The site on this NUDIX domain-containing protein from Propionibacteriales posed a problem of mixed chemistry. Leucine, valine and isoleucine lay among arginines, aspartates and small polar residues, so a binder had to cover greasy surface without stranding the charges and hydrogen-bonding groups beside it.

Target sequence: MTNPKERAVAITIDDGQLLVILRRKDGRSYAVLPGGGIEPGESPREAVVRELREETHLEGHIERELWTIRHQDRRAHYFLVSVERSRLVLGDPEASSQSSSNVYQPTWVDTARVDDINLQPEELRSRLRELL

Starting nanobody: EVQLVESGGGLVQAGGSLRLSCVASGITMNLDFAAWYRQPPGNERDWVATIFGKLTFYADSVKGRFTVSRDNAKNTLYLQMNSLEPEDTATYYCWDPDHAIWGQGTLVTVSS

Co-folded model of the target and the binder:
Amino acid sequence: MTNPKERAVAITIDDGQLLVILRRKDGRSYAVLPGGGIEPGESPREAVVRELREETHLEGHIERELWTIRHQDRRAHYFLVSVERSRLVLGDPEASSQSSSNVYQPTWVDTARVDDINLQPEELRSRLRELL
Amino acid sequence: EVQLVESGGGLVQAGGSLRLSCVASGITMNLDFAAWYRQPPGNERDWVATIFGKLTFYADSVKGRFTVSRDNAKNTLYLQMNSLEPEDTATYYCWDPDHAIWGQGTLVTVSS
Repeated sequence: MTNPKERAVAITIDDGQLLVILRRKDGRSYAVLPGGGIEPGESPREAVVRELREETHLEGHIERELWTIRHQDRRAHYFLVSVERSRLVLGDPEASSQSSSNVYQPTWVDTARVDDINLQPEELRSRLRELL
Repeated sequence: EVQLVESGGGLVQAGGSLRLSCVASGITMNLDFAAWYRQPPGNERDWVATIFGKLTFYADSVKGRFTVSRDNAKNTLYLQMNSLEPEDTATYYCWDPDHAIWGQGTLVTVSS
């Protein structure tokens, strides 16, 4: 699968905590929201649920579409998503390639501490802060 | 050679405490993102605790009993384990995501 021009991203808040993916790449530690590229024949709504399941093993229910953020030739569709259970499977160090130094760790972060996780992309931070 | 070495394991009675250490050799470990995992006998490796920047995160089963910490000057990651239970019996591993390496593990056995 190539780098698609369209992405779908989940904002999942439960009990005052935001669901994020902690990452380490090229010496940088940062967080991203669950999400990924929209596949051919897939709607943005379908993509966000699929990516959430793949990355966190949680089943998401879309509450509403929030924003579309453009960056150069790419668009990211942001959705407010709820989950049925807060149980997060954090036991397997999963990597996208299994042999990569690209590490994913899903976790719940207190919304009061979101400024401490280097959340990317930076353009998201002000919008998210207004929502929280 | 690049290695992570866990230590501090052993046999302890339920209710007891142990402090595990993880020291890197051949590299300087970046302790801004590091983790402890454990593998109970005959089971899969489970996540225990993570340091990420100023924050710490814990598996539900160990919250309030375990504390992860670091000493950057000693290039060492620690896991303080209090109020140990037989279910905590496992080989404990530290993990350095920068180098995608695991340590050799240190066995903790908690007797009832």

Residues are numbered sequentially along each chain, not by an antibody scheme. All structures, and all calls on whether binding rose or fell, were computed rather than measured. Each candidate carried one or two swaps in the nanobody and was compared with the parent, the best design up to that point.

## Candidate 1: H99V

Variant H99V behaved as an improved binder in the prediction. Neither histidine nor valine at this CDR3 position held a lasting contact with the target, and the binder's Asn30 and Asp98 stopped resting against target Arg24. The contacts did not explain the gain. H99V was carried forward.

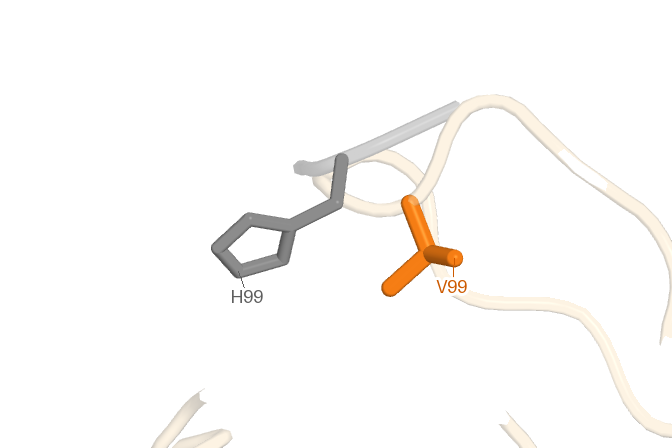
H99V, with the old side chain in gray and the new in orange; target residues, blue in these close-ups, are too distant to be drawn here. In every panel, a dashed line is a polar contact in that particular model; a bond that most other predictions lack is treated as absent in the text.

## Candidate 2: F57Y

My guess from the model was that F57Y greatly weakened binding. In CDR2, Phe57 had lain across target Leu22, Thr107 and Val109, whereas tyrosine kept only Val109. The binder's Tyr37 also left target Pro93. The added hydroxyl probably fitted poorly on this largely nonpolar strand surface. The parent stayed.

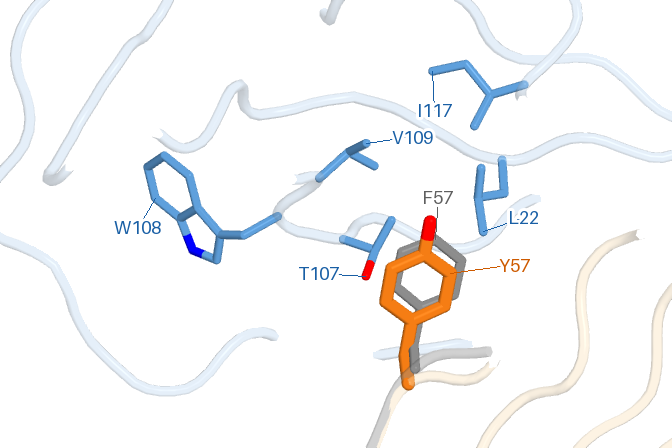
F57Y beside target Leu22, Thr107 and Val109.

## Candidate 3: F52A/L55V

The F52A/L55V variant's predicted binding fell far short of the parent's. In CDR2, Phe52 had covered target Leu22, Ser29, Tyr30 and Ile117, while Leu55 had leaned on target Arg113 and Asp116. With both shortened, the binder could not be placed reliably. Lost nonpolar bulk was a likely cause, though neither swap could be blamed individually. The pair was dropped.

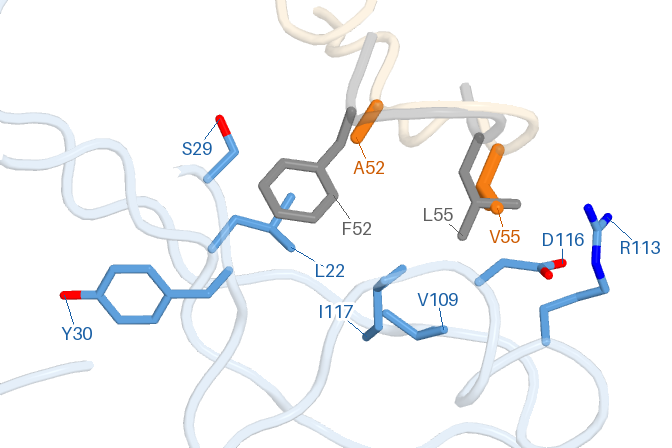
F52A/L55V with target Leu22, Ser29, Tyr30, Arg113, Asp116 and Ile117.

## Candidate 4: F57Y/W95Y

What F57Y/W95Y produced was much weaker modelled binding. Tyr95 in CDR3 met target Val103 as tryptophan had, but Tyr57 retained only target Thr107. The binder shifted, and its Leu55 lost target Arg113. F57Y had already been costly alone, so this said little about W95Y. Neither was kept.

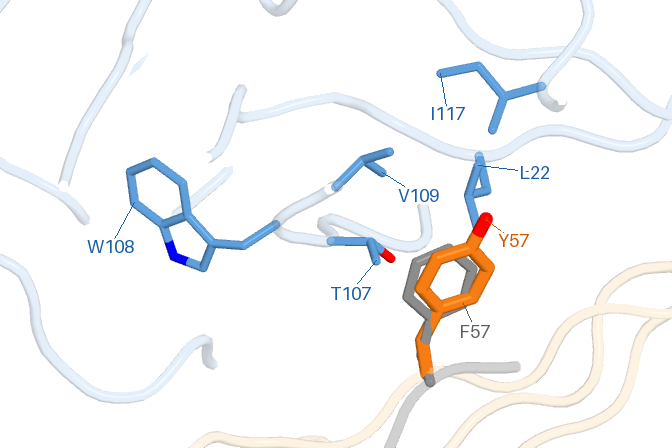
The F57Y swap of this pair, near target Leu22, Thr107 and Val109.

## Candidate 5: G53L/A100Q

Owing to G53L/A100Q, the complex was predicted to strengthen. Gly53 in CDR2 had offered the target no stable contact, but leucine reached target Ile117, a natural hydrophobic partner. In CDR3, Ala100 had grazed target Ser97, and glutamine found no regular partner. The binder's Asn30 also returned to target Arg24. The leucine was the more plausible contributor, but was never tested alone. Both swaps joined the parent.

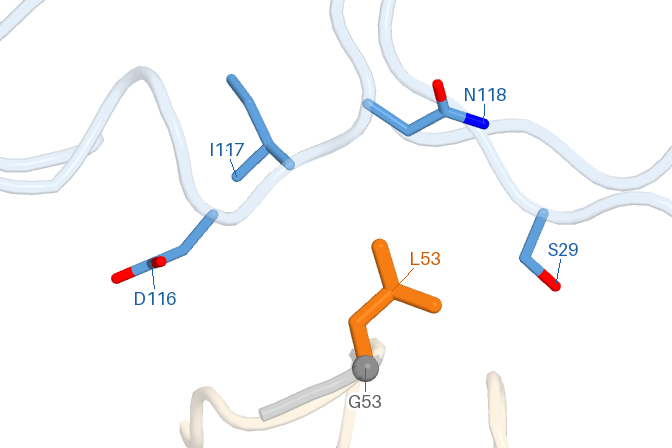
The G53L swap of this pair, near target Ser29, Asp116, Ile117 and Asn118.

## Candidate 6: D32S/F33G

Variant D32S/F33G behaved as a severely compromised binder in the model. In CDR1, Asp32 had only brushed target Arg24 and Ser29, and serine now hydrogen-bonded to Ser29. Glycine, however, gave up Phe33's hold on target Leu22, Arg23 and Arg24. The binder's Leu53 gained target Ser29, and its Gln100 bonded to the backbone of target Ser99, but these additions apparently could not replace the ring. The parent stood.

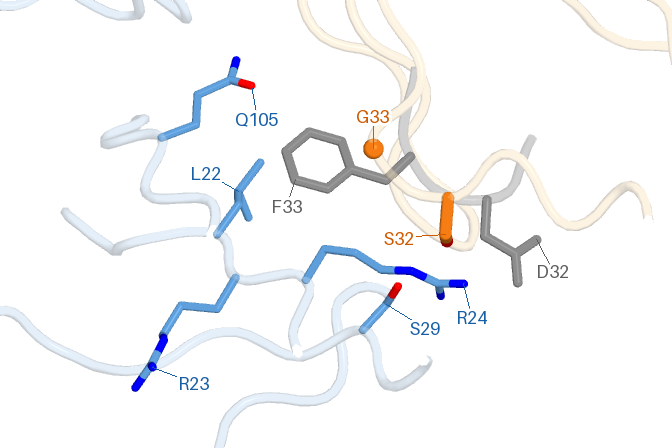
D32S/F33G with target Leu22, Arg23, Arg24 and Ser29.

## Candidate 7: K54R/D96S

My reading of the prediction was that K54R/D96S strengthened binding. Lys54 in CDR2 had skimmed target Arg113 and Asp116, and arginine skimmed only Arg113. Asp96 in CDR3 had been marginally near target Arg24, while serine made no persistent contact. These faint contacts accounted for neither the gain nor which swap supplied it. Both were carried forward.

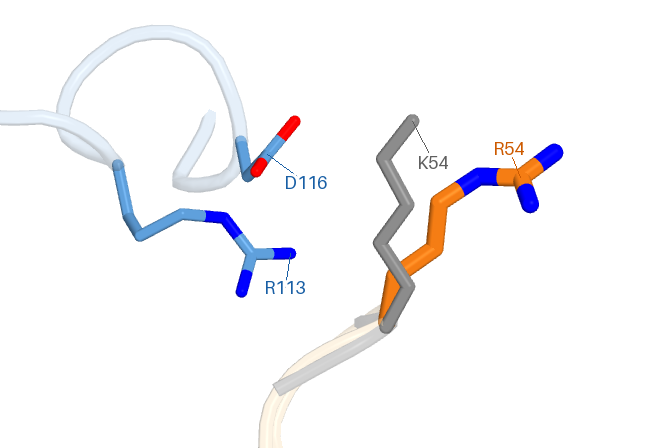
The K54R swap of this pair, near target Arg113 and Asp116.

## Candidate 8: F33V

The F33V variant's computed binding badly underperformed the parent's. Valine kept target Arg24 but lost Leu22 and Arg23, and the binder shifted. Hydrogen bonds vanished from binder Asn30, Trp47 and Thr50 to target Arg24, Leu90 and Gln105, respectively. New contacts, including a bond from binder Tyr37 to target Asp92, did not make up for this. The lone swap suggested that Phe33 helped seat the whole interface, and it was discarded.

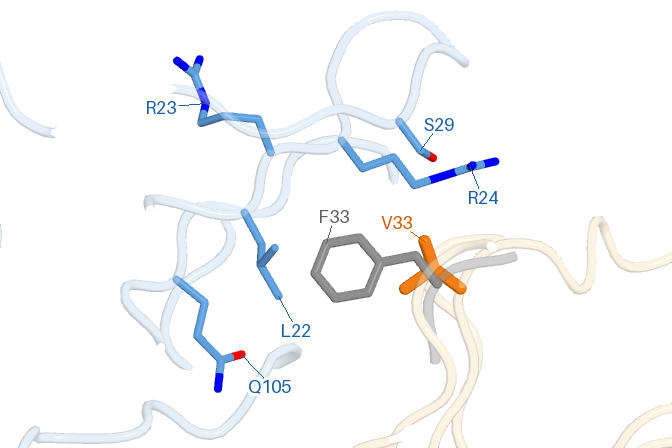
F33V with target Leu22, Arg23, Arg24 and Gln105.

## Candidate 9: D32N/P97W

What D32N/P97W produced was weaker predicted binding. Asn32 remained only loosely near target Ser29. In CDR3, Pro97 had sat against target Arg24 and Val103; tryptophan kept Arg24 but traded Val103 for Pro93 and Tyr104. The binder's Trp95 also left Val103, picking up target Glu94, and the backbone hydrogen bonds of binder Asn30 and Trp47 disappeared. The bulky indole may have displaced its neighbours. The parent was retained.

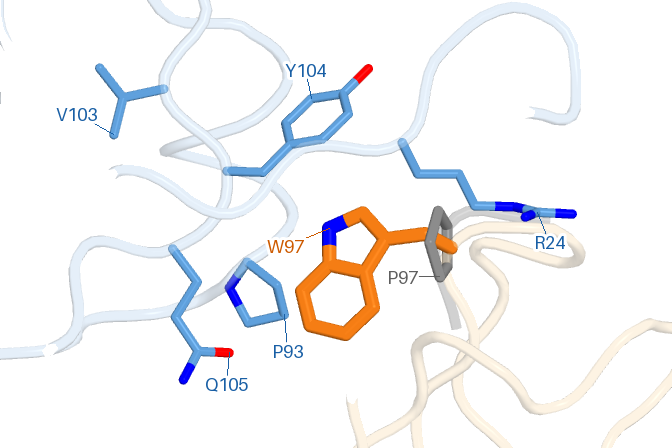
The P97W swap of this pair, with target Arg24, Pro93, Val103 and Tyr104.

## Candidate 10: N30Q/T50S

With N30Q/T50S, the modelled complex weakened. Gln30 in CDR1 preserved asparagine's backbone hydrogen bond and packing with target Arg24. Ser50 in CDR2 still hydrogen-bonded to target Gln105 but no longer nestled against it. Threonine's methyl may have mattered, although the swaps were not separated. Binder Asp32 gained a salt bridge to Arg24, yet the pair was dropped.

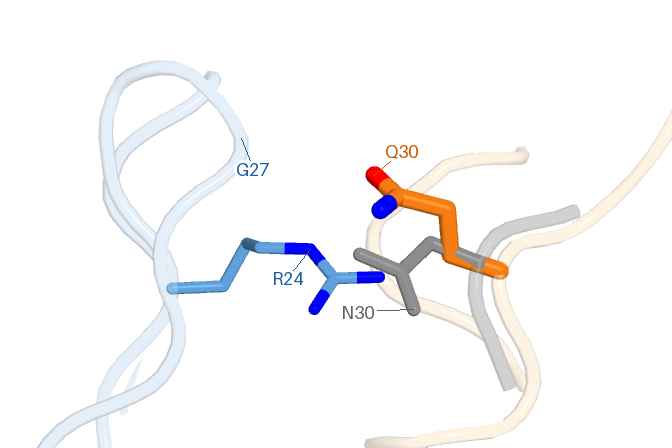
The N30Q swap of this pair, near target Arg24 and Gly27.

## Candidate 11: L55P

Variant L55P was predicted to be a far poorer binder. Leucine had contacted target Arg113 and Asp116; proline kept Asp116 and exchanged Arg113 for Ile117. Proline has less reach and restricts the backbone, and either could have hurt this CDR2 turn. Leu55 stayed.

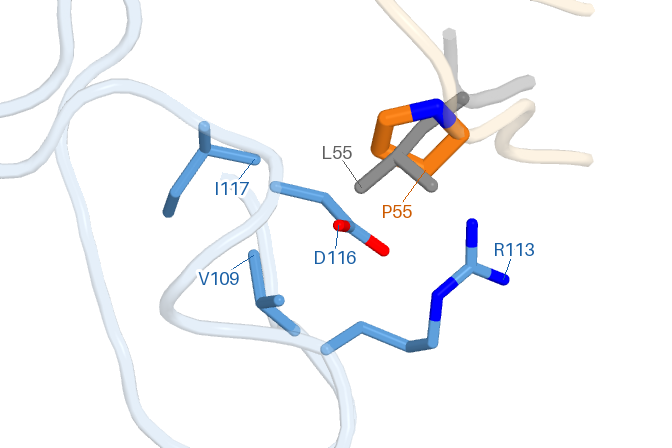
L55P with target Arg113, Asp116 and Ile117.

## Candidate 12: F33Y/D98N

My guess, on the computed result, was that F33Y/D98N sharply weakened binding. Tyr33 kept target Arg24 and hydrogen-bonded to Gln105, but lost Leu22 and Arg23. Neutral Asn98 in CDR3 forfeited aspartate's salt bridge to Arg24. Binder Arg54 gained bonds to the target backbone at Asp115 and Asp116, while binder Asn30 and Trp47 lost their backbone bonds. Either the hydroxyl or the missing charge could have been responsible. Neither swap was kept.

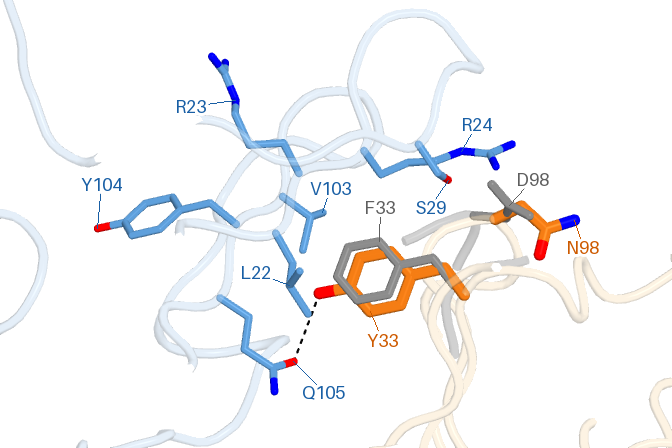
F33Y/D98N with target Leu22, Arg23, Arg24 and Gln105.

## Candidate 13: V99R

The V99R variant's predicted binding underperformed the parent's. Arginine, like valine, had no consistent partner on the target, so contacts again gave no explanation. Valine had now bettered both histidine and arginine, perhaps through an effect on the CDR3 loop itself, and it remained.

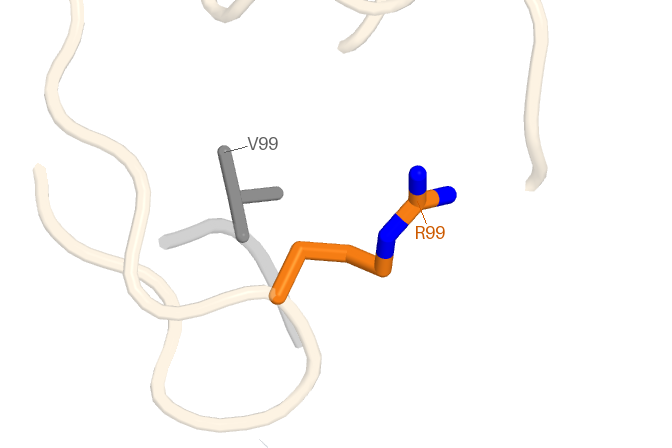
V99R, with no target residue near enough to be drawn.

## Candidate 14: L55F/F57L

What L55F/F57L produced was a steep fall in computed binding. Phe55 kept target Arg113 and reached Val109 and Ile117, but left Asp116. Leu57 held only target Thr107, giving up Leu22 and Val109. Binder Trp47 also lost its backbone bond to target Leu90. A ring at position 55 seemed no substitute for one at 57, and the parent stayed.

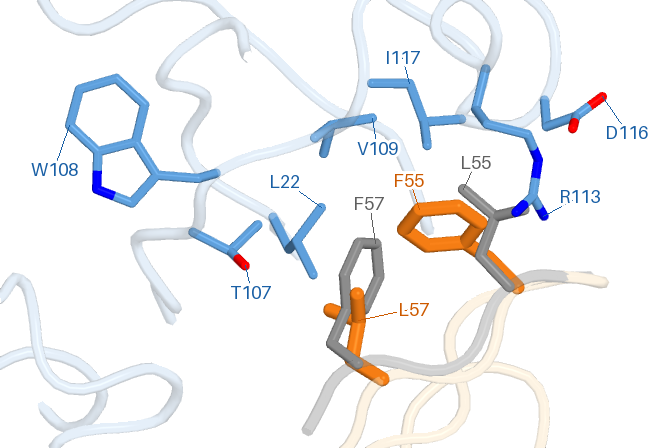
L55F/F57L with target Leu22, Thr107, Val109, Arg113, Asp116 and Ile117.

## Candidate 15: F33L/P97F

Owing to F33L/P97F, the complex was expected to weaken. Leu33 retained only target Arg24, and Phe97 only target Val103. The binder's Trp95 moved from Val103 to target Glu94, and the backbone bonds of binder Asn30 and Trp47 were lost, much as in candidate 9. Reduced coverage at 33 and crowding at 97 were both plausible causes. The pair was dropped.

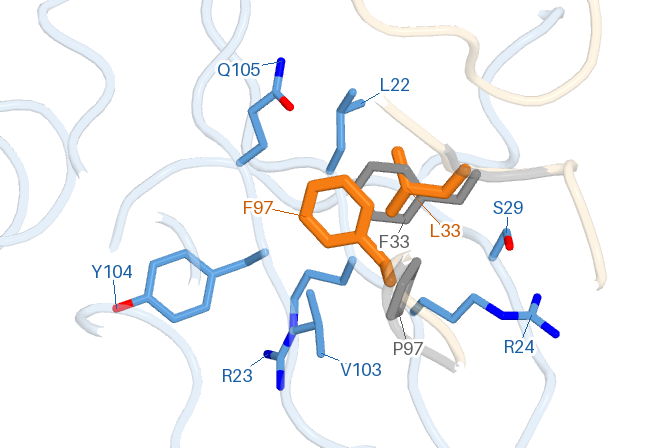
F33L/P97F with target Leu22, Arg23, Arg24 and Val103.

## The resulting design

Candidate 7 was the best overall, carrying G53L/K54R/D96S/H99V/A100Q. It was predicted to bind far better than the start, with a confidently modelled interface.

Final nanobody: EVQLVESGGGLVQAGGSLRLSCVASGITMNLDFAAWYRQPPGNERDWVATIFLRLTFYADSVKGRFTVSRDNAKNTLYLQMNSLEPEDTATYYCWSPDVQIWGQGTLVTVSS

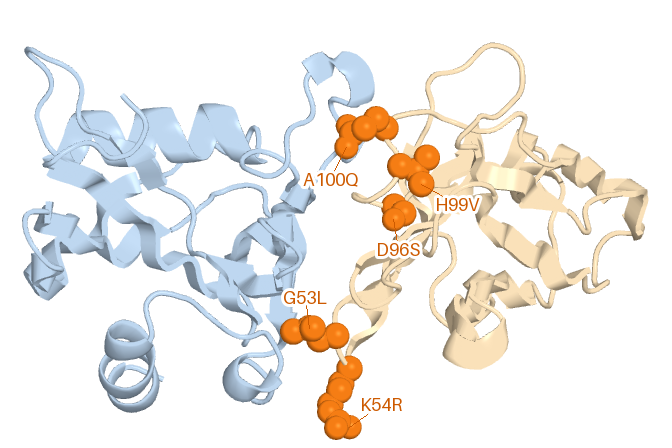
The final complex, with the target pale blue, the binder pale orange and side chains that differ from the start as orange spheres.

## What the target wants

The predictions favored phenylalanines at binder positions 33, 52 and 57, gathered around target Leu22. Single swaps supported this at 33 and 57, while 52 was tested only in a pair. They also favored leucine at 55 against target Arg113 and Asp116 and, less certainly, at 53 against Ile117.

Around that core, the preferred design had Asn30 and an acidic Asp98 at target Arg24, Thr50 at target Gln105, and Trp95 and a compact Pro97 at target Val103; these too were probed only in pairs. The untouched framework added a backbone bond from Trp47 to target Leu90 and a salt bridge from Arg45 to target Asp92. Valine was preferred at binder position 99 despite making no lasting contact.

The predictions argued against shrinking the three phenylalanines, tyrosine at 57 and possibly 33, proline at 55, arginine at 99, and probably large rings at 97. New hydrogen bonds at the edges did not rescue any candidate that gave up contact with target Leu22.